Engineer: The target is large ribosomal subunit protein uL22: MNGNQVVGRAVAKYLRISPKKVKPVLDLIRGKTVEEAKWTLTLLPKKKAANLILKTLKSAYDSYKQKASPDARPENEVVITLAKVDRGPILKRWRAAWRGRAVMIRRRLSHITIEVAEAERG

The starting binder is a nanobody: EVQLVESGGGLVQPGRSLTLSCAASGFPVSRNFIGWYRQAPGKQRELVAAILLGGTGAADSVKGRFTISRDNAKNSIYLQMNSLRPEDTALYYCAALFPGGRGTYWGQGTQVTVSS

In silico complex, binder last:
């Protein structure tokens, strides 16, 4: 148990992106350093998911820095210990359809949680 | 089995160019994050260039001088290093980052020495 470890945490709620598009990107960065994850998110062609996750990651690291100050470690020594997406509510929208009709479109929102902590020195 | 083999290092004069190669096996280079890292004596290992899917990038310290590229047919990654400086002297590693618990696979490294 790492009861005294400094943990930075951020949650982004009600994001207008489906969990199915977010989860693979989170799986890719989980366990990596903050530095490696930022490179990965910047390089991914799926810019919407990557940018939302990147913003959340930056917030989590900033949270860590505030808690760890003045002894905060750089991004290459801080790792992502938790990266998850939860299903949010469904957003109902109307879209123009054929012959002047409209259809109801349902879009699932997402909640992203990221936690970061110092890498354990073995 | 995942394997990465670097080559192309050597001793060069400042201002010259080198191309490093990374031959990969056991996975397709087209689908994974592959990075070039370097470590100079007494310094921490740093990521200098990376490629993922179609995106490439380089660290600020080498931006405009180093370019990463990929050849999917040869399953290889390259680092073109131009305008080399003495501070670029380091052991250069190719590494592939895998999701989940599979971790990171490293090559053996290739030495680049930039000296007058």

Where do they meet?

Analyst: Every structure and binding outcome here is predicted rather than measured. Numbering runs sequentially along each chain, not by an antibody scheme.

The site is largely helical. Target W39 lies against binder F33 in CDR1, L47 in the framework, and A50 and A59 in CDR2. Binder F33 and L52 cover target T40 and L43, while L52 and L53 reach target loop residues L44 and P45. In CDR3, L97, F98 and P99 meet target L28, K32 and E36. Framework Y37 and Q44 hydrogen-bond to target E36 and E77, respectively.

Engineer: What does the binder mutation G55A do to binding?

Analyst: It leaves predicted binding about unchanged. The CDR2 glycine only grazes target L43, whereas alanine rests against it, and binder G100 gains a backbone hydrogen bond with target D27. That brings no clear advantage, so the start remains the incumbent, the design each mutant is built on and compared with.

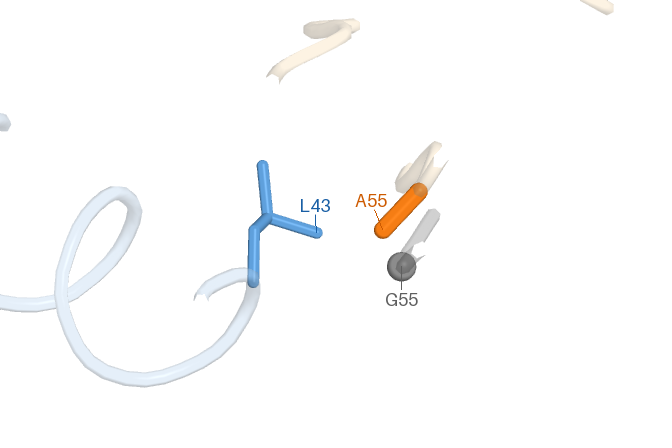
G55A beside target L43, with the old residue in gray, the new side chain in orange and the target in blue. Each close-up shows one of several predicted models, with close polar atoms joined by dashes; the text counts only contacts that most of the models share.

Engineer: If A50V were the only difference, would binding remain the same?

Analyst: No, it is predicted to fall sharply. Binder A50 sits against target W39, and with valine the nanobody has no reliable placement. There is probably no room for two more methyl groups beside the indole ring.

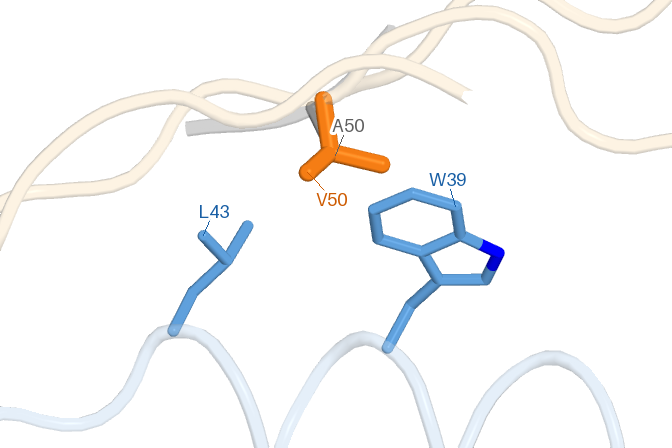
A50V with target W39 and L43.

Engineer: Does G55N sacrifice binding strength?

Analyst: No, predicted strength improves, and this mutant becomes the incumbent. Asparagine lies against target L43 and hydrogen-bonds to its backbone. Binder Q44 also settles against target E77, and binder G100 bonds to target D27. Alanine gives the L43 packing and the D27 bond without benefit, so the amide's hydrogen bond is the likelier explanation.

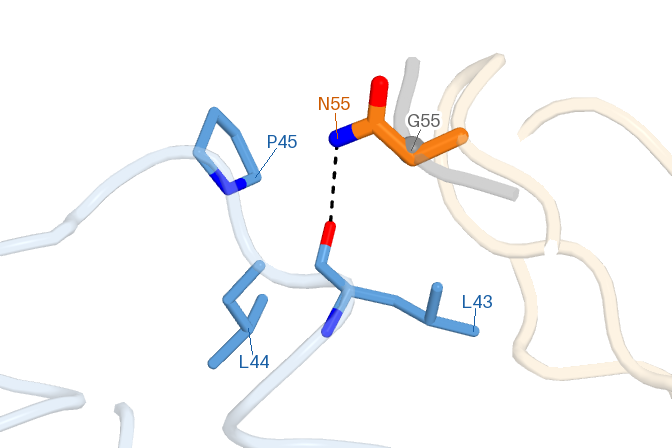
G55N with target L43, L44 and P45.

Engineer: Would the F98V mutant bind better or worse than the incumbent?

Analyst: Worse, by prediction. Binder F98 hydrogen-bonds through its backbone to target K32, while valine holds no consistent contact. Binder P99 also loses target L28, and G100 its bond to target D27, suggesting that the CDR3 loop shifts.

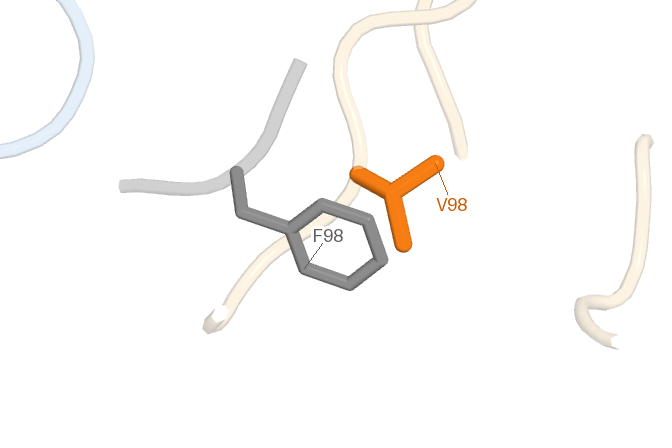
F98V, with no target residue near enough to draw.

Engineer: Explain what A58I does to binding.

Analyst: It enhances predicted binding and is carried forward. Either residue at this CDR2 position only brushes target W39. Elsewhere, binder L47 gains packing and a backbone hydrogen bond with target E35, while binder Q44 loses its bond to target E77. The benefit may be indirect, through a change in how the nanobody sits.

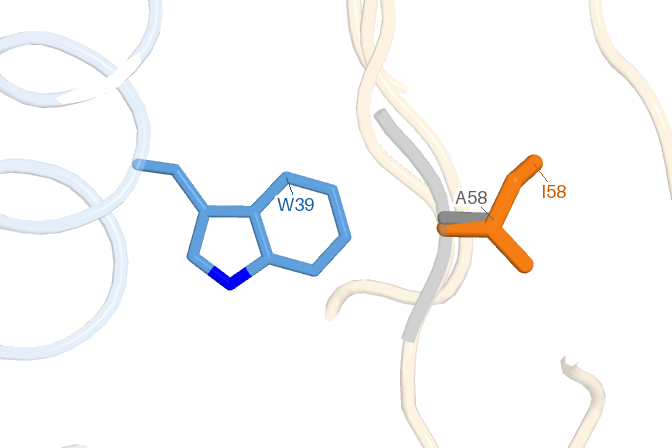
A58I with target W39.

Engineer: With G57K as the only change from the incumbent, would binding stay the same?

Analyst: No, it is expected to increase, so K57 joins N55 and I58. Glycine hardly reaches target W39 and L43, but lysine lies against both, plausibly covering them with its long hydrocarbon stem. Binder L47 also gains contact with target E36 while giving up its hydrogen bond to E35.

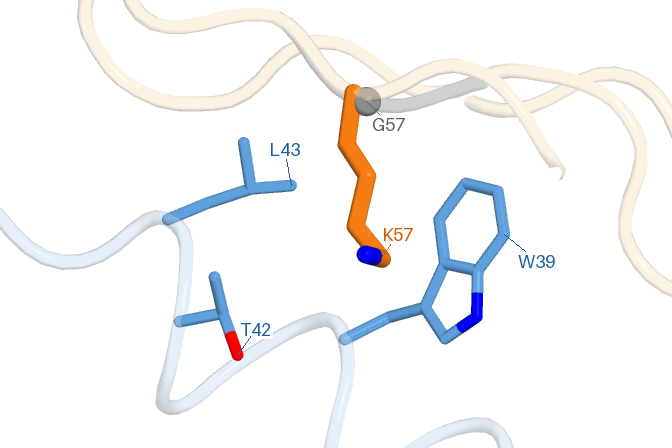
G57K with target W39, T42 and L43.

Engineer: Does T56Y cost any binding strength?

Analyst: No, predicted strength is preserved, though the incumbent keeps threonine. Both residues merely skim target L43, so the aromatic ring seems to find little to cover from this CDR2 position.

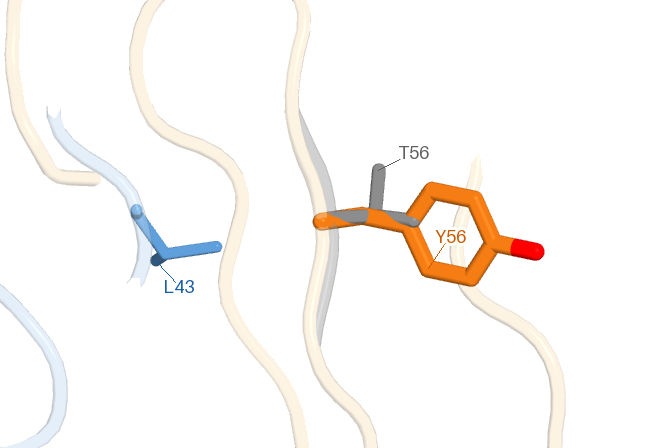
T56Y with target L43.

Engineer: Would F33S bind better or worse?

Analyst: Far worse, in the prediction. Binder F33 spans target W39, T40 and L43, and the serine mutant has no convincing docked arrangement. A small polar group presumably cannot replace a ring across that largely nonpolar surface.

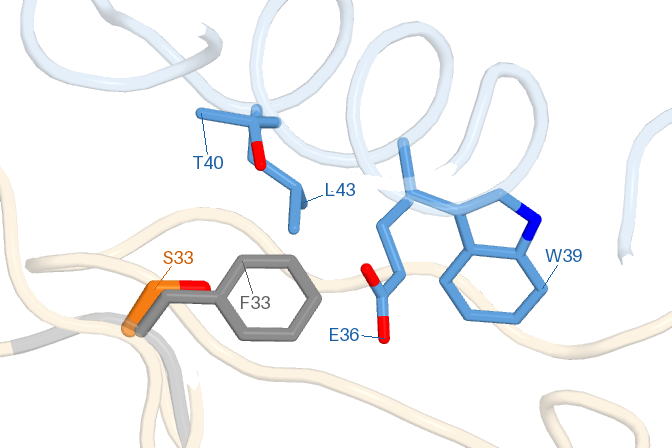
F33S laid onto the earlier design's pose, with target E36, W39, T40 and L43.

Engineer: How does F98W affect binding?

Analyst: It impairs predicted binding. Tryptophan keeps the backbone hydrogen bond to target K32, so the contacts do not explain the decline.

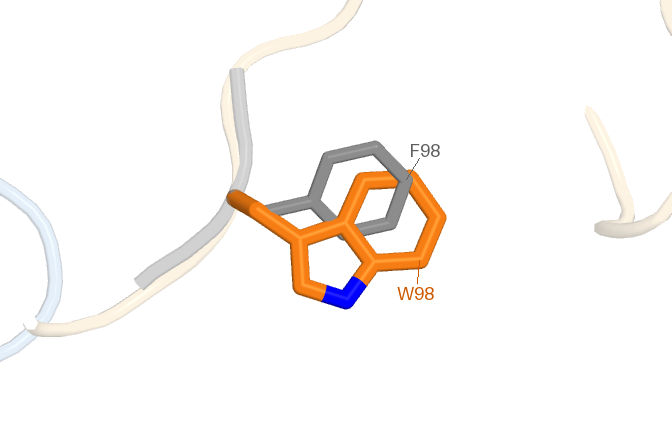
F98W, with no target residue within drawing range.

Engineer: If only L97Q changed, would binding hold steady?

Analyst: No, computed binding decreases. Leucine rests against target K32 and E36. Glutamine keeps both contacts and hydrogen-bonds to each, and binder Q44 gains a bond to target N76, but binder F98 loses its bond to K32. The new bonds may not repay that loss and the cost of stripping water from an amide.

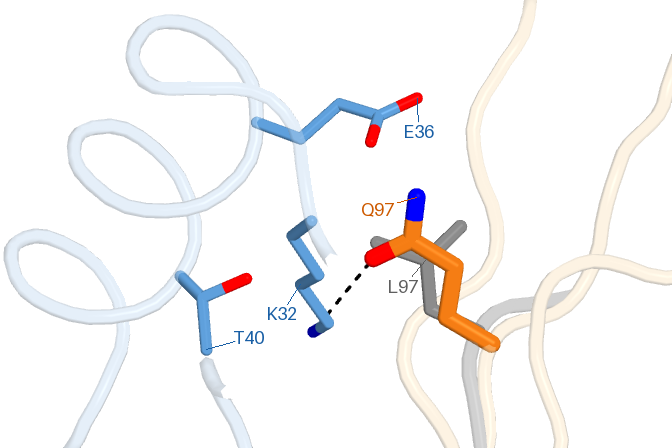
L97Q with target K32, E36 and T40.

Engineer: Does F98Q give up binding strength?

Analyst: Yes, predicted strength drops. The backbone bond to target K32 survives and binder G101 gains one with target R30, while binder Y37 loses its packing against target E36. Since valine, tryptophan and glutamine all fall short, phenylalanine may be supporting the shape of CDR3 itself.

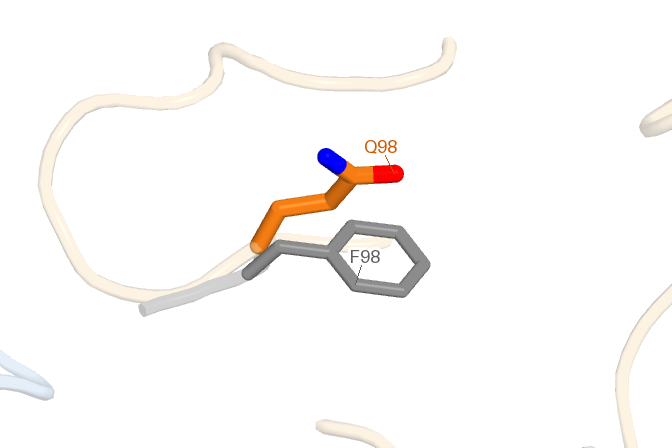
F98Q, with no target residue close enough to show.

Engineer: Is F33A better or worse than the incumbent?

Analyst: Its predicted binding is far worse. Without the ring over target W39, T40 and L43, no dependable complex emerges. Nonpolar alanine fares like serine, which points to the missing ring more than to serine's polarity.

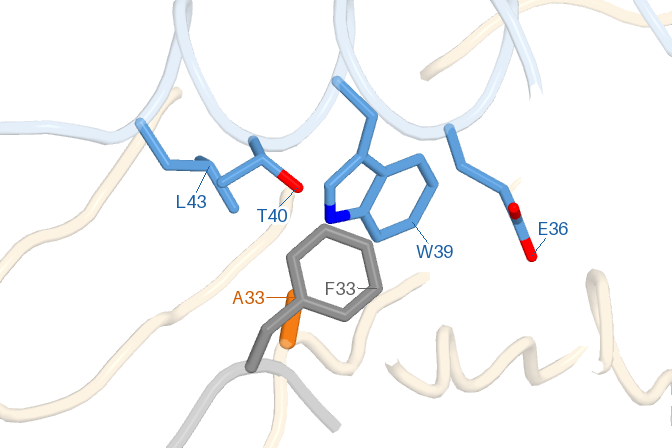
F33A with target E36, W39, T40 and L43.

Engineer: What does P99N do to binding?

Analyst: It severely impairs modelled binding. Asparagine still touches target L28, as proline does, but the backbone bond between binder G100 and target D27 disappears. Proline's constrained backbone may hold this part of CDR3 in position.

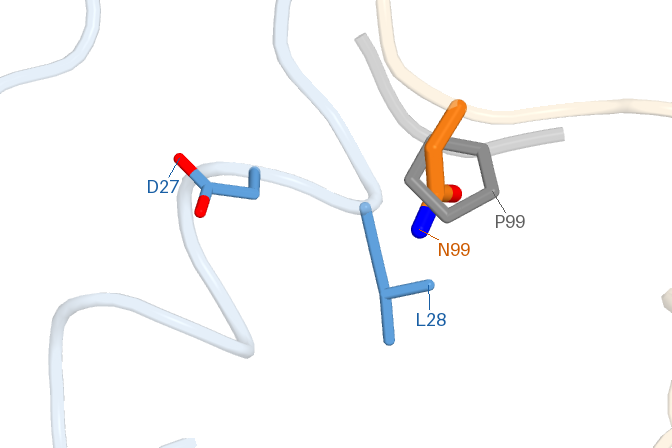
P99N with target D27 and L28.

Engineer: Would binding remain the same with P99E alone?

Analyst: No, it is predicted to decrease, though less than with asparagine. Contact with target L28 persists and nothing else is lost, so the contacts leave this unexplained. Lost proline rigidity would fit both mutants.

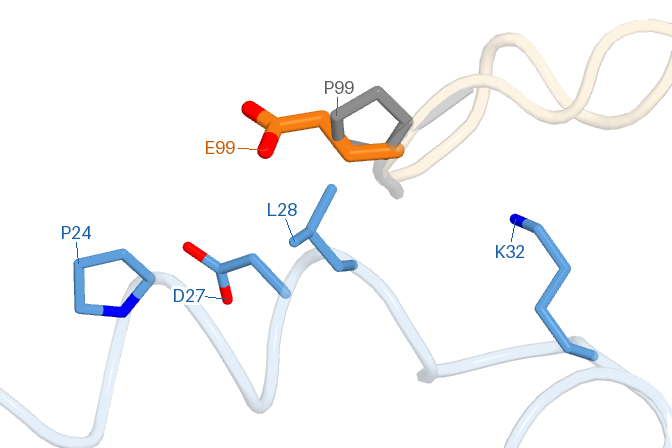
P99E with target P24, D27, L28 and K32.

Engineer: Does I58L sacrifice strength?

Analyst: No, predicted strength is about the same, and I58 stays. Leucine, like isoleucine, makes only glancing contact with target W39. Either larger aliphatic side chain appears to serve, wherever it branches.

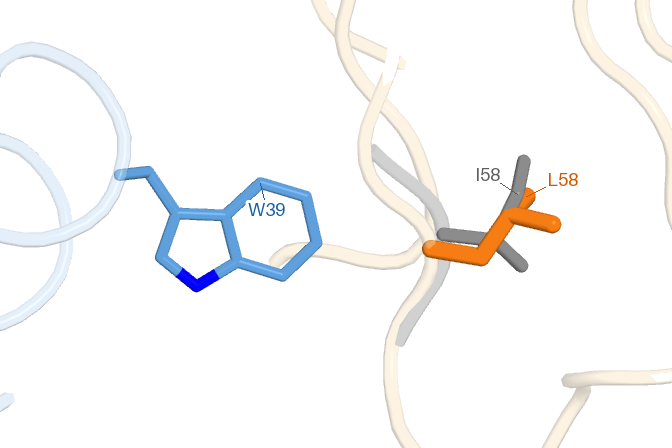
I58L with target W39.

Engineer: Would the A59M mutant bind better or worse?

Analyst: Far worse, as modelled. Binder A59 sits against target W39, and with methionine the nanobody cannot be placed with confidence. The longer side chain probably crowds the tryptophan.

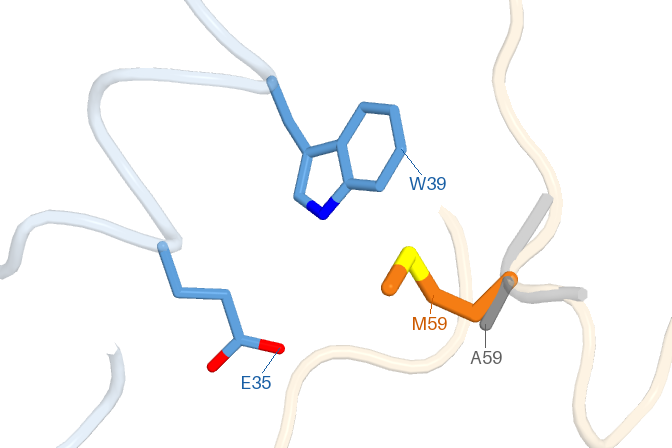
A59M with target E35 and W39.

Engineer: Explain the effect of A50Y on binding.

Analyst: It greatly impairs predicted binding. Alanine fits against target W39, whereas tyrosine leaves no trustworthy binding arrangement. As with valine, excess bulk is the likely cause.

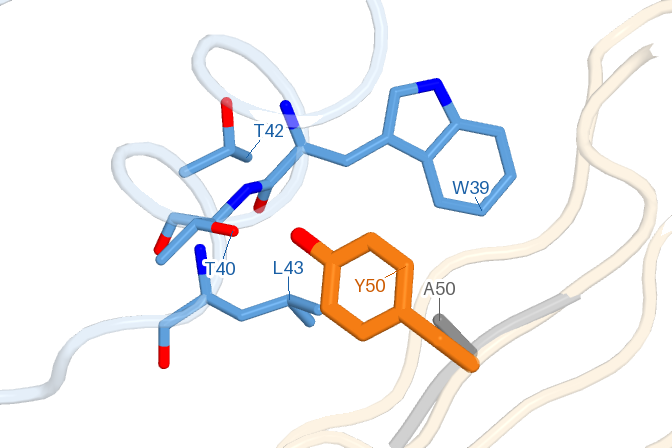
A50Y laid onto the earlier design's pose, with target W39, T40, T42 and L43.

Engineer: Which design ranks best overall?

Analyst: The one carrying G55N, G57K and A58I, which is predicted to bind far better than the start, with a confidently modelled interface: EVQLVESGGGLVQPGRSLTLSCAASGFPVSRNFIGWYRQAPGKQRELVAAILLGNTKIADSVKGRFTISRDNAKNSIYLQMNSLRPEDTALYYCAALFPGGRGTYWGQGTQVTVSS

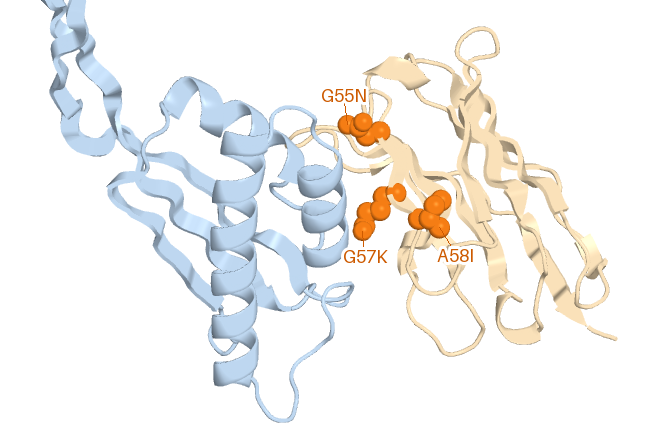
The whole final complex, with the target pale blue, the binder pale orange and side chains that differ from the start as orange spheres.

Engineer: What does this target want from a binder?

Analyst: The predictions favor a close fit around target W39 and L43. On the binder, that means an aromatic ring at F33 and small side chains at A50 and A59, accompanied by L47, L52 and L53, which no mutant tests. In CDR2, they favor asparagine at 55 to bond with the target backbone, lysine at 57 to reach across W39 and L43, and isoleucine or leucine at 58. Position 56 accepts threonine or tyrosine.

Along target D27, L28, K32 and E36, they favor keeping CDR3's aliphatic L97, aromatic F98 and rigid P99. They count against shrinking binder F33, enlarging A50 or A59, replacing F98 or P99, and trading L97 for glutamine, even though that adds hydrogen bonds.